Fitting an Antibody to an Acidic Face of an Acyl Carrier Protein

A surface crowded with carboxylates is awkward to bind. Each charge that is buried gives up its water and needs a new partner, while the nonpolar patches in between need close packing. An acyl carrier protein from Actinomycetes poses this problem, here for an antibody Fv. All structures and outcomes below are computed, and no affinity measurement backs them.

Target sequence: MTDVYQQLVEILTTRFETEPDEIGPDVTFEELDLDSLFMVELALVLQKEFNVKIADEDATPRTTIGALAGVIEASLSRAA

Starting antibody: VH: DVQLKQSGPGLVQPSQSLSITCTVSGFSLSSKSVHWVRQSPGKGLEWLGVIYSGGGTRYNAAFISRLTISKDNSKSQVFFKMNSLQANDTGIYYCGRLTGGGEDYYWGQGTSVTVSS VL: DIQMTQTTSSLSASLGDRVTISCRASQDIFNALNWYQQKPDGTVKLLIYYTSNLQSGVPSRFSGSGSGTDYSLTISNLEQEDIATYFCQQYFKYPRTFGGGTKLEIK

Predicted structure:
């Protein structure tokens, strides 16, 4: 996984207090009991931190943590 | 002083169920996940599944049809149940905290399980 | 599933030797790799996490390295207490998977 994935993990653990041992690229947010409100708040933080836009359908509780990092990576590549 | 203490039967007849209780101390089940791993002569160490702090579970696909992990946070107990045991399920079964990249790591003493043929 | 391969299943070495145990992943695991020691009595301890970080209380003669698919555990100045089986384990994806182990014996 890339620098974006590692930064996402750091945001989850430090700013959202997600348990580090439960995070993984193929883990969904809903597996961790994180709901739609959490995802809205997370998406706002990520859009600010990475200066990207994240579509609502790309940041849902059914999204894996790895897939969300991939969405951010794709946005950063388009802006380059 | 993190400890995971395991109980349960050591000898199981074929097609019967295995039940192991993992009693934890030194941490709360509401804040940490607990994993299950077994060690067998034929397959070495195998990860079986996890129960997350919030109660969600994930299972190894090879075991998902016959494995259930549950817990009671107030009793500090995690329950492991596996159905339809066969001879190749013989091994030592551990509950534990498996780090995902941090320093937290603790395994129970293991439960030796023999499935008589 | 990510397969973890330790091609050397047993290894003999002398006290004071430097020993390297290899572990290969079937795909890139981005350094998400742990090393465990299992003593003959069955006790399992974490030695190294995230490829190269030494667990608290583990002697500094243990070290880890690698990247991509290729990882190594090195034991310098081998001691009698190092008789054990050593396992790598990836935590990049579920299911978490382990190498087959390398049994270390002292001549």
């Amino acid at each position: 996984m890339t620098d974006v994935y590692q930064q996402l993990v750091e945001i989850l653990t430090t700013r959202f207090e997600t348990e580090p041992d439960e995070i993984g690229p193929d883990v969904t947010f809903e597996e961790l009991d994180l709901d739609s409100l959490f995802m809205v708040e997370l998406a706002l933080v990520l859009q600010k931190e990475f200066n990207v836009k994240i579509a609502d359908e790309d940041a849902t509780p059914r999204t894996t943590i790895g897939a969300l990092a991939g969405v951010i990576e794709a946005s950063l590549s388009r802006a380059a | 002083d993190v400890q995971l203490k395991q109980s349960g039967p050591g000898l199981v007849q074929p097609s019967q169920s295995l039940s192991i209780t993992c009693t934890v101390s030194g941490f709360s089940l509401s804040s940490k996940s607990v994993h299950w791993v077994r060690q067998s002569p034929g397959k070495g160490l195998e990860w079986l599944g996890v129960i997350y702090s919030g109660g969600g579970t994930r299972y190894n696909a090879a075991f998902i049809s016959r494995l259930t992990i549950s817990k009671d946070n107030s009793k500090s107990q995690v329950f492991f149940k596996m159905n339809s045991l066969q001879a190749n399920d013989t091994g030592i079964y551990y509950c534990g905290r498996l780090t995902g990249g941090g320093e937290d790591y603790y395994w129970g003493q293991g439960t030796s399980v023999t499935v008589s043929s | 599933d990510i397969q973890m391969t330790q091609t050397t299943s047993s290894l003999s070495a002398s006290l004071g030797d430097r020993v390297t145990i290899s572990c290969r992943a079937s795909q890139d695991i981005f350094n998400a790799l742990n090393w465990y020691q299992q003593k003959p009595d069955g006790t399992v301890k974490l030695l190294i996490y995230y490829t190269s970080n030494l667990q608290s209380g583990v002697p500094s003669r243990f070290s880890g390295s690698g990247s991509g698919t290729d990882y190594s555990l090195t034991i310098s100045n081998l001691e009698q207490e190092d008789i054990a089986t050593y396992f790598c384990q990836q935590y990049f994806k579920y299911p978490r998977t382990f190498g087959g182990g390398t049994k270390l014996e002292i001549k």

Heavy and light chain residues carry the prefixes H: and L:, and target residues have none. Numbering is sequential along each chain. Initially, the heavy chain meets Glu19, Asp21, Glu22, Asp26 and Glu31, while the light chain rests on Met1, Pro25, Asp26 and Val27. Each variant is built on, and compared with, the current lead.

The first variant is H:Tyr52→Trp + L:Phe30→Tyr + L:Phe92→Tyr. H:Tyr52, in CDR-H2, packs against Glu22, Glu31 and Leu32; both phenylalanines touch Met1, and L:Phe92 also touches Pro25. The combination outperforms the start in silico and becomes the current lead. The pose shifts: H:Trp52 additionally reaches Val27, L:Tyr92 covers Tyr5 and Pro25, and L:Tyr30 only grazes Thr2 and Gln6. H:Ser33 and H:His35 gain hydrogen bonds to Asp21. The larger indole may fill its patch better, although no mutation is tested alone.

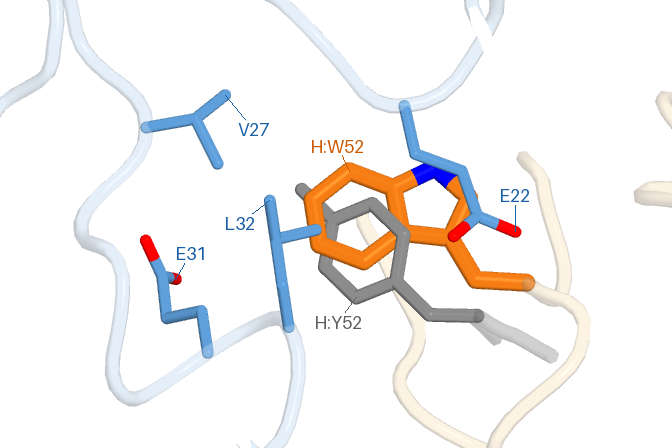
H:Tyr52→Trp beside Glu22, Val27, Glu31 and Leu32, with the old side chain gray, the new one orange and target residues blue. These views use one predicted model apiece and draw its polar contacts as dashes; the discussion ignores those that don't recur across predictions.

In H:Lys32→Tyr + H:Ser53→Phe + H:Arg58→Tyr + L:Tyr30→Gln, the heavy chain positions all face acids. H:Lys32 pairs with Glu19, H:Ser53 hydrogen-bonds to Glu22, and H:Arg58 pairs with Asp26 and Glu31. This set is predicted to destabilize the complex greatly, and no reliable pose emerges. Uncharged rings probably compensate buried carboxylates poorly.

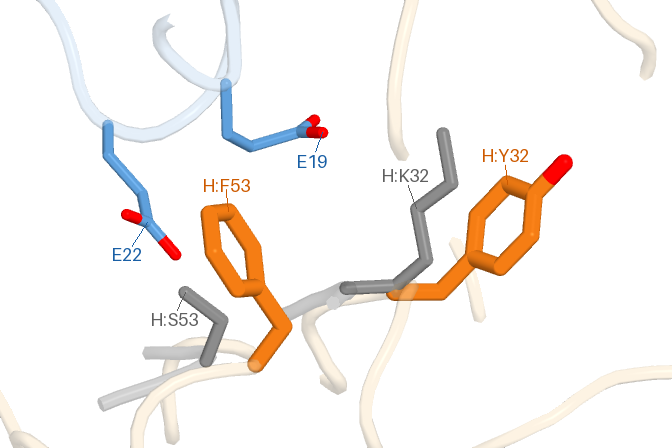
H:Ser53→Phe and H:Lys32→Tyr near Glu19 and Glu22, superimposed on the lead's pose.

Next comes H:Ser33→Lys + H:Ser53→Phe + L:Tyr30→Leu + L:Lys93→Leu. The serines hydrogen-bond to Asp21 and Glu22 respectively, L:Tyr30 is peripheral, and L:Lys93 lies against Pro25. The variant badly underperforms in silico, with no dependable pose. Lysine suits an acid in charge, but may be too long for the space H:Ser33 occupies.

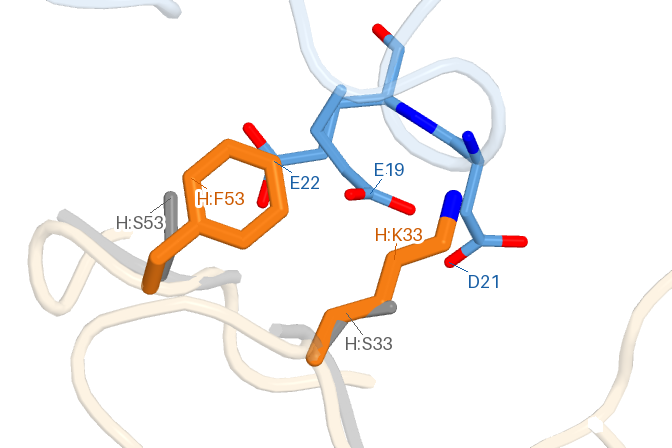
H:Ser53→Phe and H:Ser33→Lys near Glu19, Asp21 and Glu22, superimposed on the lead's pose.

H:Ser31→Thr + L:Tyr30→Gly alters residues that just brush the target, the former at Glu19 and the latter at Thr2 and Gln6. Predicted stability is essentially unchanged, so the lead stays. Threonine still skims Glu19 and glycine skims Gln6, suggesting that the L:Tyr30 ring contributes little in this lead.

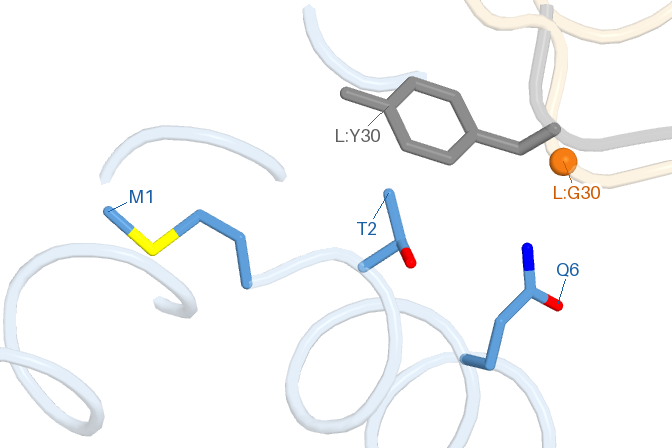
L:Tyr30→Gly beside Met1, Thr2 and Gln6.

With H:Ser33→Phe + H:Leu98→Phe + L:Tyr30→Thr, the peripheral tyrosine changes along with neighbors of Asp21, which H:Ser33 hydrogen-bonds and H:Leu98 lightly touches. Severe destabilization is predicted, and the pose is uncertain. Since L:Tyr30 has just proved dispensable, crowding Asp21 with rings while removing a donor is the likelier cause.

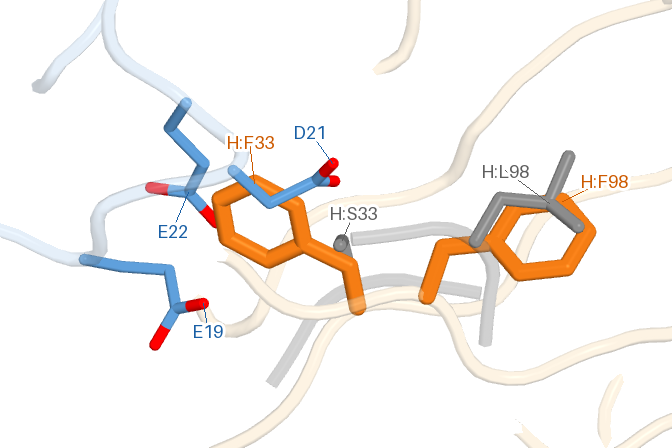
H:Ser33→Phe and H:Leu98→Phe near Glu19, Asp21 and Glu22, superimposed on the lead's pose.

Consider now H:Ser53→Lys + H:Gly101→Lys + L:Ala32→Tyr + L:Tyr94→Phe. H:Ser53 hydrogen-bonds to Glu22 and L:Tyr94 to Asp21, while the glycine and alanine make no lasting contact. This variant is predicted to stabilize the complex greatly and becomes the current lead.

H:Lys53 forms a salt bridge with Glu22 and bonds to the Glu17 backbone. L:Tyr32 packs against Tyr5 and Gln6, L:Phe94 lies on Val27, and H:Lys101 has no steady partner. H:Trp52 gains a hydrogen bond to the Asp21 backbone, and H:Ser33 bonds to Glu19. The salt bridges from H:Lys32 to Glu19 and L:Arg96 to Asp21 disappear, but so does an unfavorable approach of H:Asp104 to Glu19. Better charge matching and added aromatic packing plausibly share the credit.

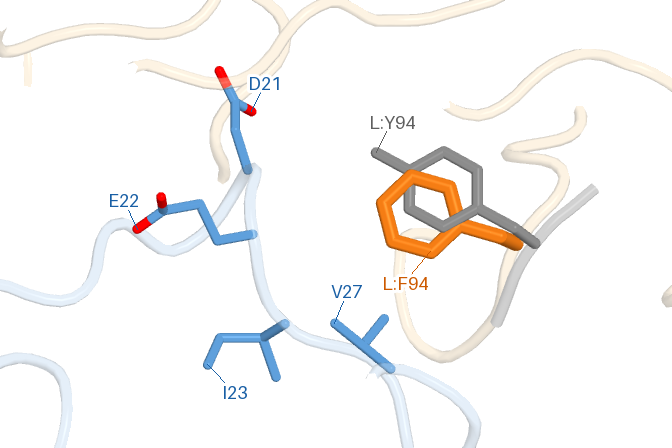
L:Tyr94→Phe beside Asp21, Glu22, Ile23 and Val27.

In H:Ser31→Ala + H:Gly100→Leu + H:Lys101→Arg + L:Tyr91→Phe, the original residues are barely engaged. H:Ser31 grazes Glu19, H:Gly100 Pro20 and L:Tyr91 Ile23, while H:Lys101 remains unpaired. In silico, the variant underperforms by a wide margin. Its new contacts look attractive: H:Leu100 packs against Pro20 and Ile23, and H:Arg101 engages Glu10 and Thr13. However, H:Ser33 loses a bond to Glu19, and H:Trp52 loses Val27 and the Asp21 backbone. Extra bulk in CDR-H3 may displace established contacts.

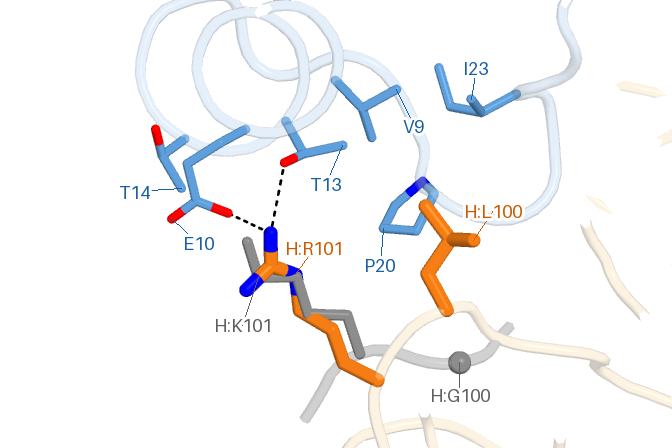
H:Lys101→Arg and H:Gly100→Leu among Val9, Glu10, Thr13, Thr14, Pro20 and Ile23.

L:Tyr30→Val + L:Phe94→Val replaces rings with short, branched side chains. In this lead L:Tyr30 packs against Thr2 and Gln6, also hydrogen-bonding to the latter, and L:Phe94 covers Val27. The pair is predicted to destabilize the complex strongly. L:Val30 loses steady contact, L:Val94 scarcely reaches Asp26 and Val27, and H:Trp52 again lets go of Val27 and Asp21. Valine is probably too small to support this packing.

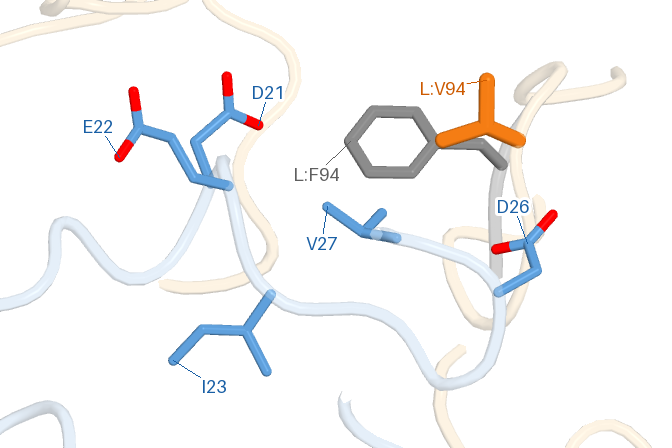
L:Phe94→Val beside Asp21, Glu22, Ile23, Asp26 and Val27.

H:Leu98→Ile + L:Tyr32→Leu + L:Tyr92→Glu changes a marginal neighbor of Asp21 and both tyrosines that pack against Tyr5, which also touch Gln6 and Pro25 respectively. It falls far below the lead in silico, without a trustworthy pose. Losing aromatic cover while adding negative charge is a plausible explanation.

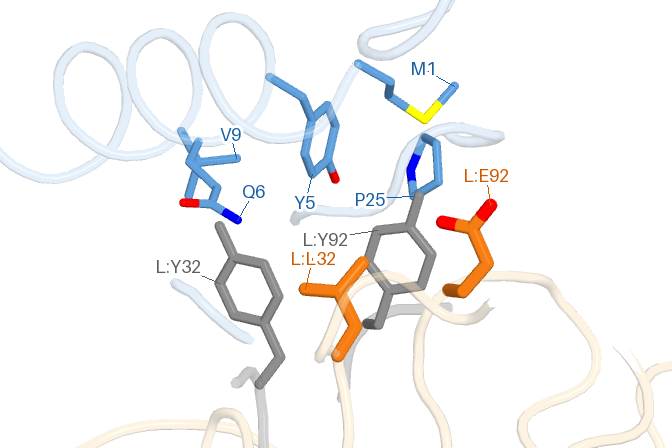
L:Tyr92→Glu and L:Tyr32→Leu near Met1, Tyr5, Gln6, Val9 and Pro25.

The next variant is H:Gly54→Asp + L:Tyr32→Asp + L:Lys93→Thr. H:Gly54 skirts Leu32 and Asp33, L:Tyr32 lies on Tyr5 and Gln6, and L:Lys93 on Pro25. A large destabilization is predicted. L:Thr93 keeps Pro25, but H:Asp54 sits close to the like charge of Asp33, and L:Asp32 bonds to Gln6 without covering Tyr5. Repulsion and lost packing seem to outweigh a restored salt bridge between H:Lys32 and Glu19.

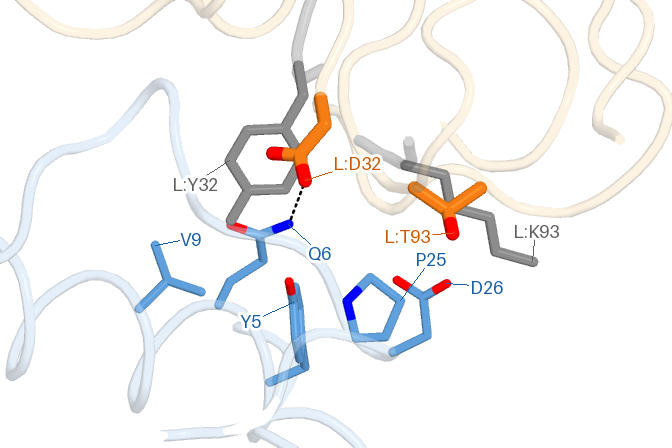
L:Tyr32→Asp and L:Lys93→Thr near Tyr5, Gln6, Val9, Pro25 and Asp26.

In H:Ser31→Gly + H:His35→Val + H:Arg97→Met + L:Phe94→Tyr, H:Ser31 grazes Glu19, H:His35 hydrogen-bonds to Asp21, H:Arg97 pairs with both acids, and L:Phe94 touches Val27. The result underperforms heavily in silico. None of the new heavy chain residues holds a contact, although L:Tyr94 keeps Val27 and bonds to the Asp21 backbone. Nonpolar replacements probably leave the carboxylates short of partners.

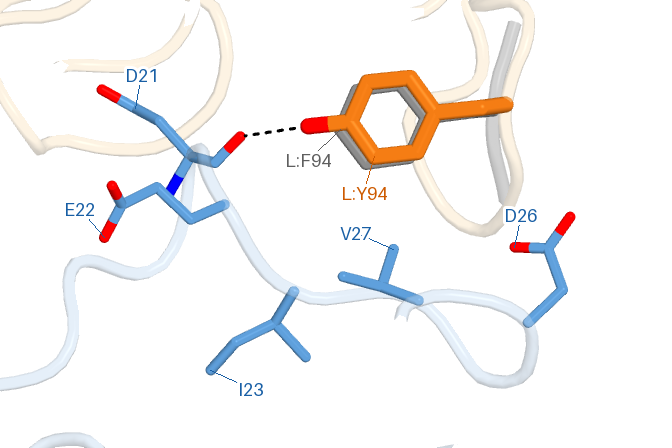
L:Phe94→Tyr beside Asp21, Glu22, Ile23, Asp26 and Val27.

L:Tyr50→Trp + L:Tyr92→Arg + L:Arg96→Lys involves a hydrogen bond to Gln6, packing against Tyr5 and Pro25, and bonds to the Pro20 and Ile23 backbone, respectively. The complex is predicted to be much less stable. L:Trp50 merely packs against Gln6, L:Arg92 keeps only Tyr5, and L:Lys96 loses the backbone bonds. H:Lys53 also loses its salt bridge to Glu22. Lysine preserves charge, but perhaps cannot span separate carbonyls as arginine's broad guanidinium does.

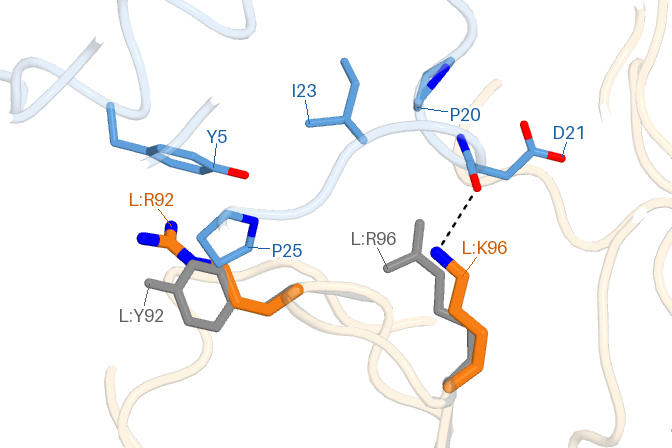
L:Tyr92→Arg and L:Arg96→Lys near Tyr5, Pro20, Asp21, Ile23 and Pro25.

For H:Gly56→Arg + H:Leu98→Ile + L:Phe94→Tyr, the starting contacts are light touches on Glu31 and Asp21 and packing against Val27. This variant greatly underperforms in silico, even though H:Arg56 pairs with Asp33 and bonds to the Glu30 backbone. L:Tyr94 bonds to the backbone of Asp21 and Glu22, while H:Trp52 loses its Asp21 bond and Leu32. The hydroxyl may compete with the indole, but the contacts do not clearly explain so large a drop.

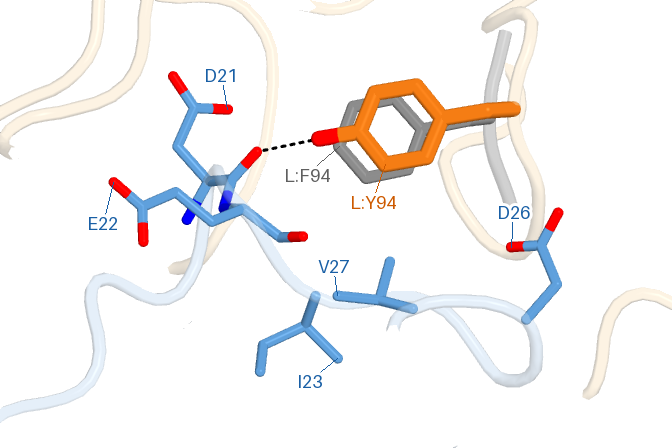
L:Phe94→Tyr with Asp21, Glu22, Ile23, Asp26 and Val27 nearby.

In H:Gly56→Asp + H:Arg58→Phe + L:Tyr30→Arg, H:Gly56 borders Glu31, H:Arg58 pairs with that acid and bonds to the Asp26 backbone, and L:Tyr30 engages Thr2 and Gln6. The mutations are predicted to destabilize the complex sharply, leaving no credible pose. Removing a cation and adding an anion beside Glu31 probably turns attraction into repulsion.

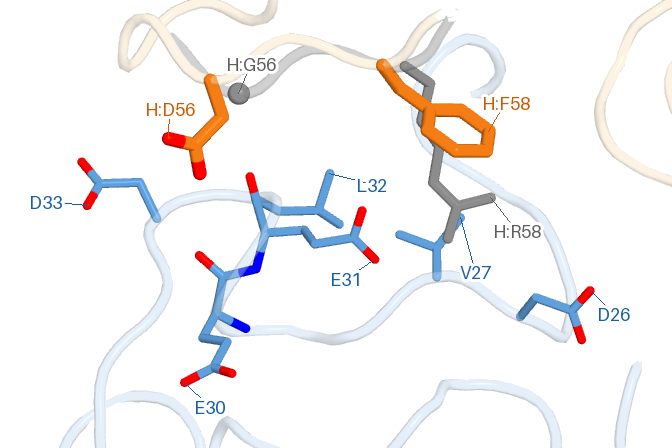
H:Arg58→Phe and H:Gly56→Asp near Asp26, Val27, Glu30, Glu31, Leu32 and Asp33, superimposed on the lead's pose.

H:Trp52→Tyr + H:Arg58→Tyr + L:Tyr92→Phe + L:Phe94→Tyr changes the indole spanning Asp21, Glu22, Val27, Glu31 and Leu32, the arginine at Asp26 and Glu31, and the rings on Tyr5 and Val27. It underperforms drastically in silico, and its pose cannot be trusted. Apart from H:Tyr58, these residues all occur in the starting design, which casts suspicion on losing the arginine.

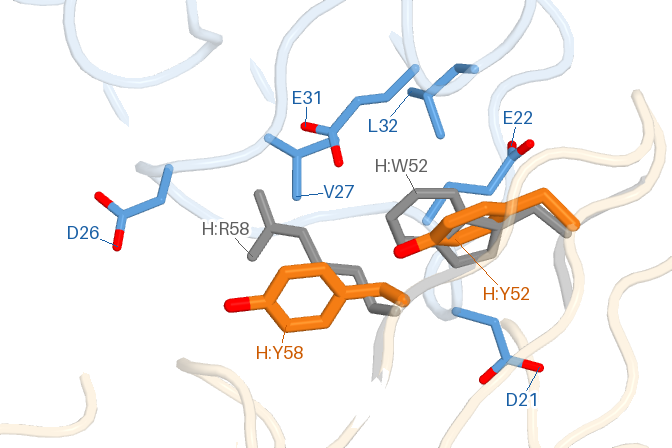
H:Trp52→Tyr and H:Arg58→Tyr near Asp21, Glu22, Asp26, Val27, Glu31 and Leu32, superimposed on the lead's pose.

In H:His35→Asn + H:Asp104→Pro, the histidine packs against and hydrogen-bonds to Asp21, whereas the CDR-H3 aspartate has no steady contact. The pair is predicted to stabilize the complex and becomes the current lead. H:Asn35 retains the hydrogen bond with less bulk, and the H:Leu98 backbone gains one to Asp21. H:Pro104 makes no lasting contact, but may help by removing negative charge or stiffening the loop.

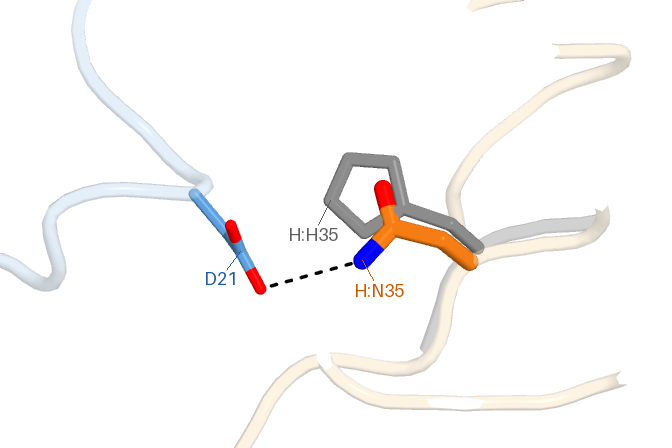
H:His35→Asn beside Asp21.

H:Glu103→Asp + L:Tyr50→Phe shortens a side chain lying on Pro20 and removes a hydroxyl bonded to Gln6. The variant roughly matches the lead in silico and is not adopted. H:Asp103 still packs against Pro20, while L:Phe50 only brushes Gln6, so that hydrogen bond appears dispensable.

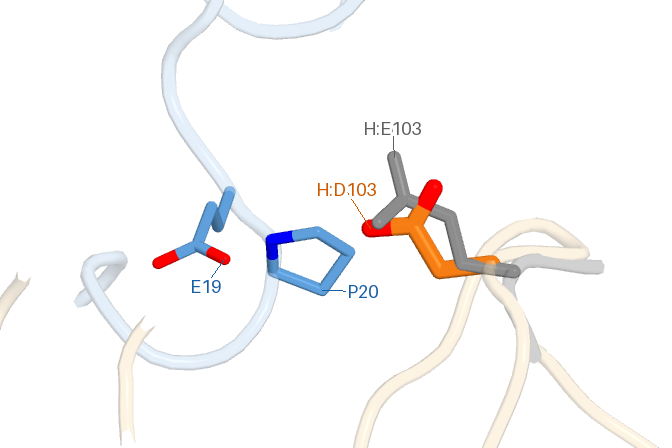
H:Glu103→Asp beside Glu19 and Pro20.

The best design is therefore the lead carrying H:Asn35 and H:Pro104, along with the earlier H:Trp52, H:Lys53, H:Lys101, L:Tyr30, L:Tyr32, L:Tyr92 and L:Phe94. It far outperforms the start in silico, and in its confidently modelled interface H:Lys101 now engages Glu10 and Thr13.

Final sequence: VH: DVQLKQSGPGLVQPSQSLSITCTVSGFSLSSKSVNWVRQSPGKGLEWLGVIWKGGGTRYNAAFISRLTISKDNSKSQVFFKMNSLQANDTGIYYCGRLTGKGEPYYWGQGTSVTVSS VL: DIQMTQTTSSLSASLGDRVTISCRASQDIYNYLNWYQQKPDGTVKLLIYYTSNLQSGVPSRFSGSGSGTDYSLTISNLEQEDIATYFCQQYYKFPRTFGGGTKLEIK

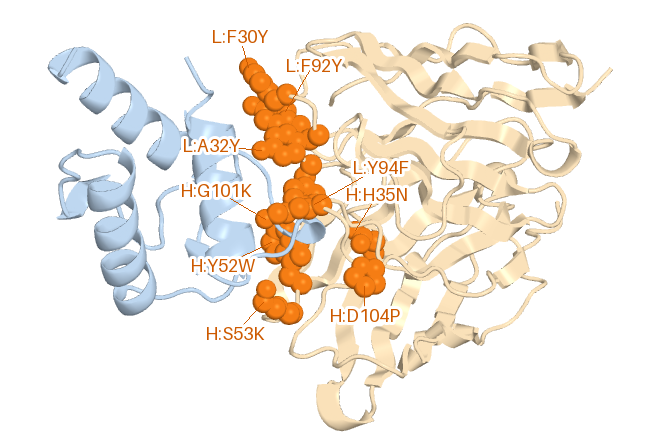
The final complex, with the target pale blue, the binder pale orange and side chains that differ from the start as orange spheres.

The predictions favor a binder that meets this target's acids with well-placed cations: H:Lys53 at Glu22, H:Arg58 at Asp26 and Glu31, H:Arg97 at Glu19 and H:Lys101 at Glu10. Close to Glu19 and Asp21 they favor compact donors, H:Ser33 and H:Asn35, with L:Arg96 holding the neighboring backbone. The less polar patches call for rings: H:Trp52 and L:Phe94 around Val27, and L:Tyr32 and L:Tyr92 around Tyr5.

Because mutations come in groups, these preferences are inferences. The predictions disfavor new acids in CDR-H2, bulk at H:Ser33, nonpolar replacements for carboxylate partners, loss of the rings on Tyr5 and Val27, and new contacts gained at the expense of those H:Trp52 already makes.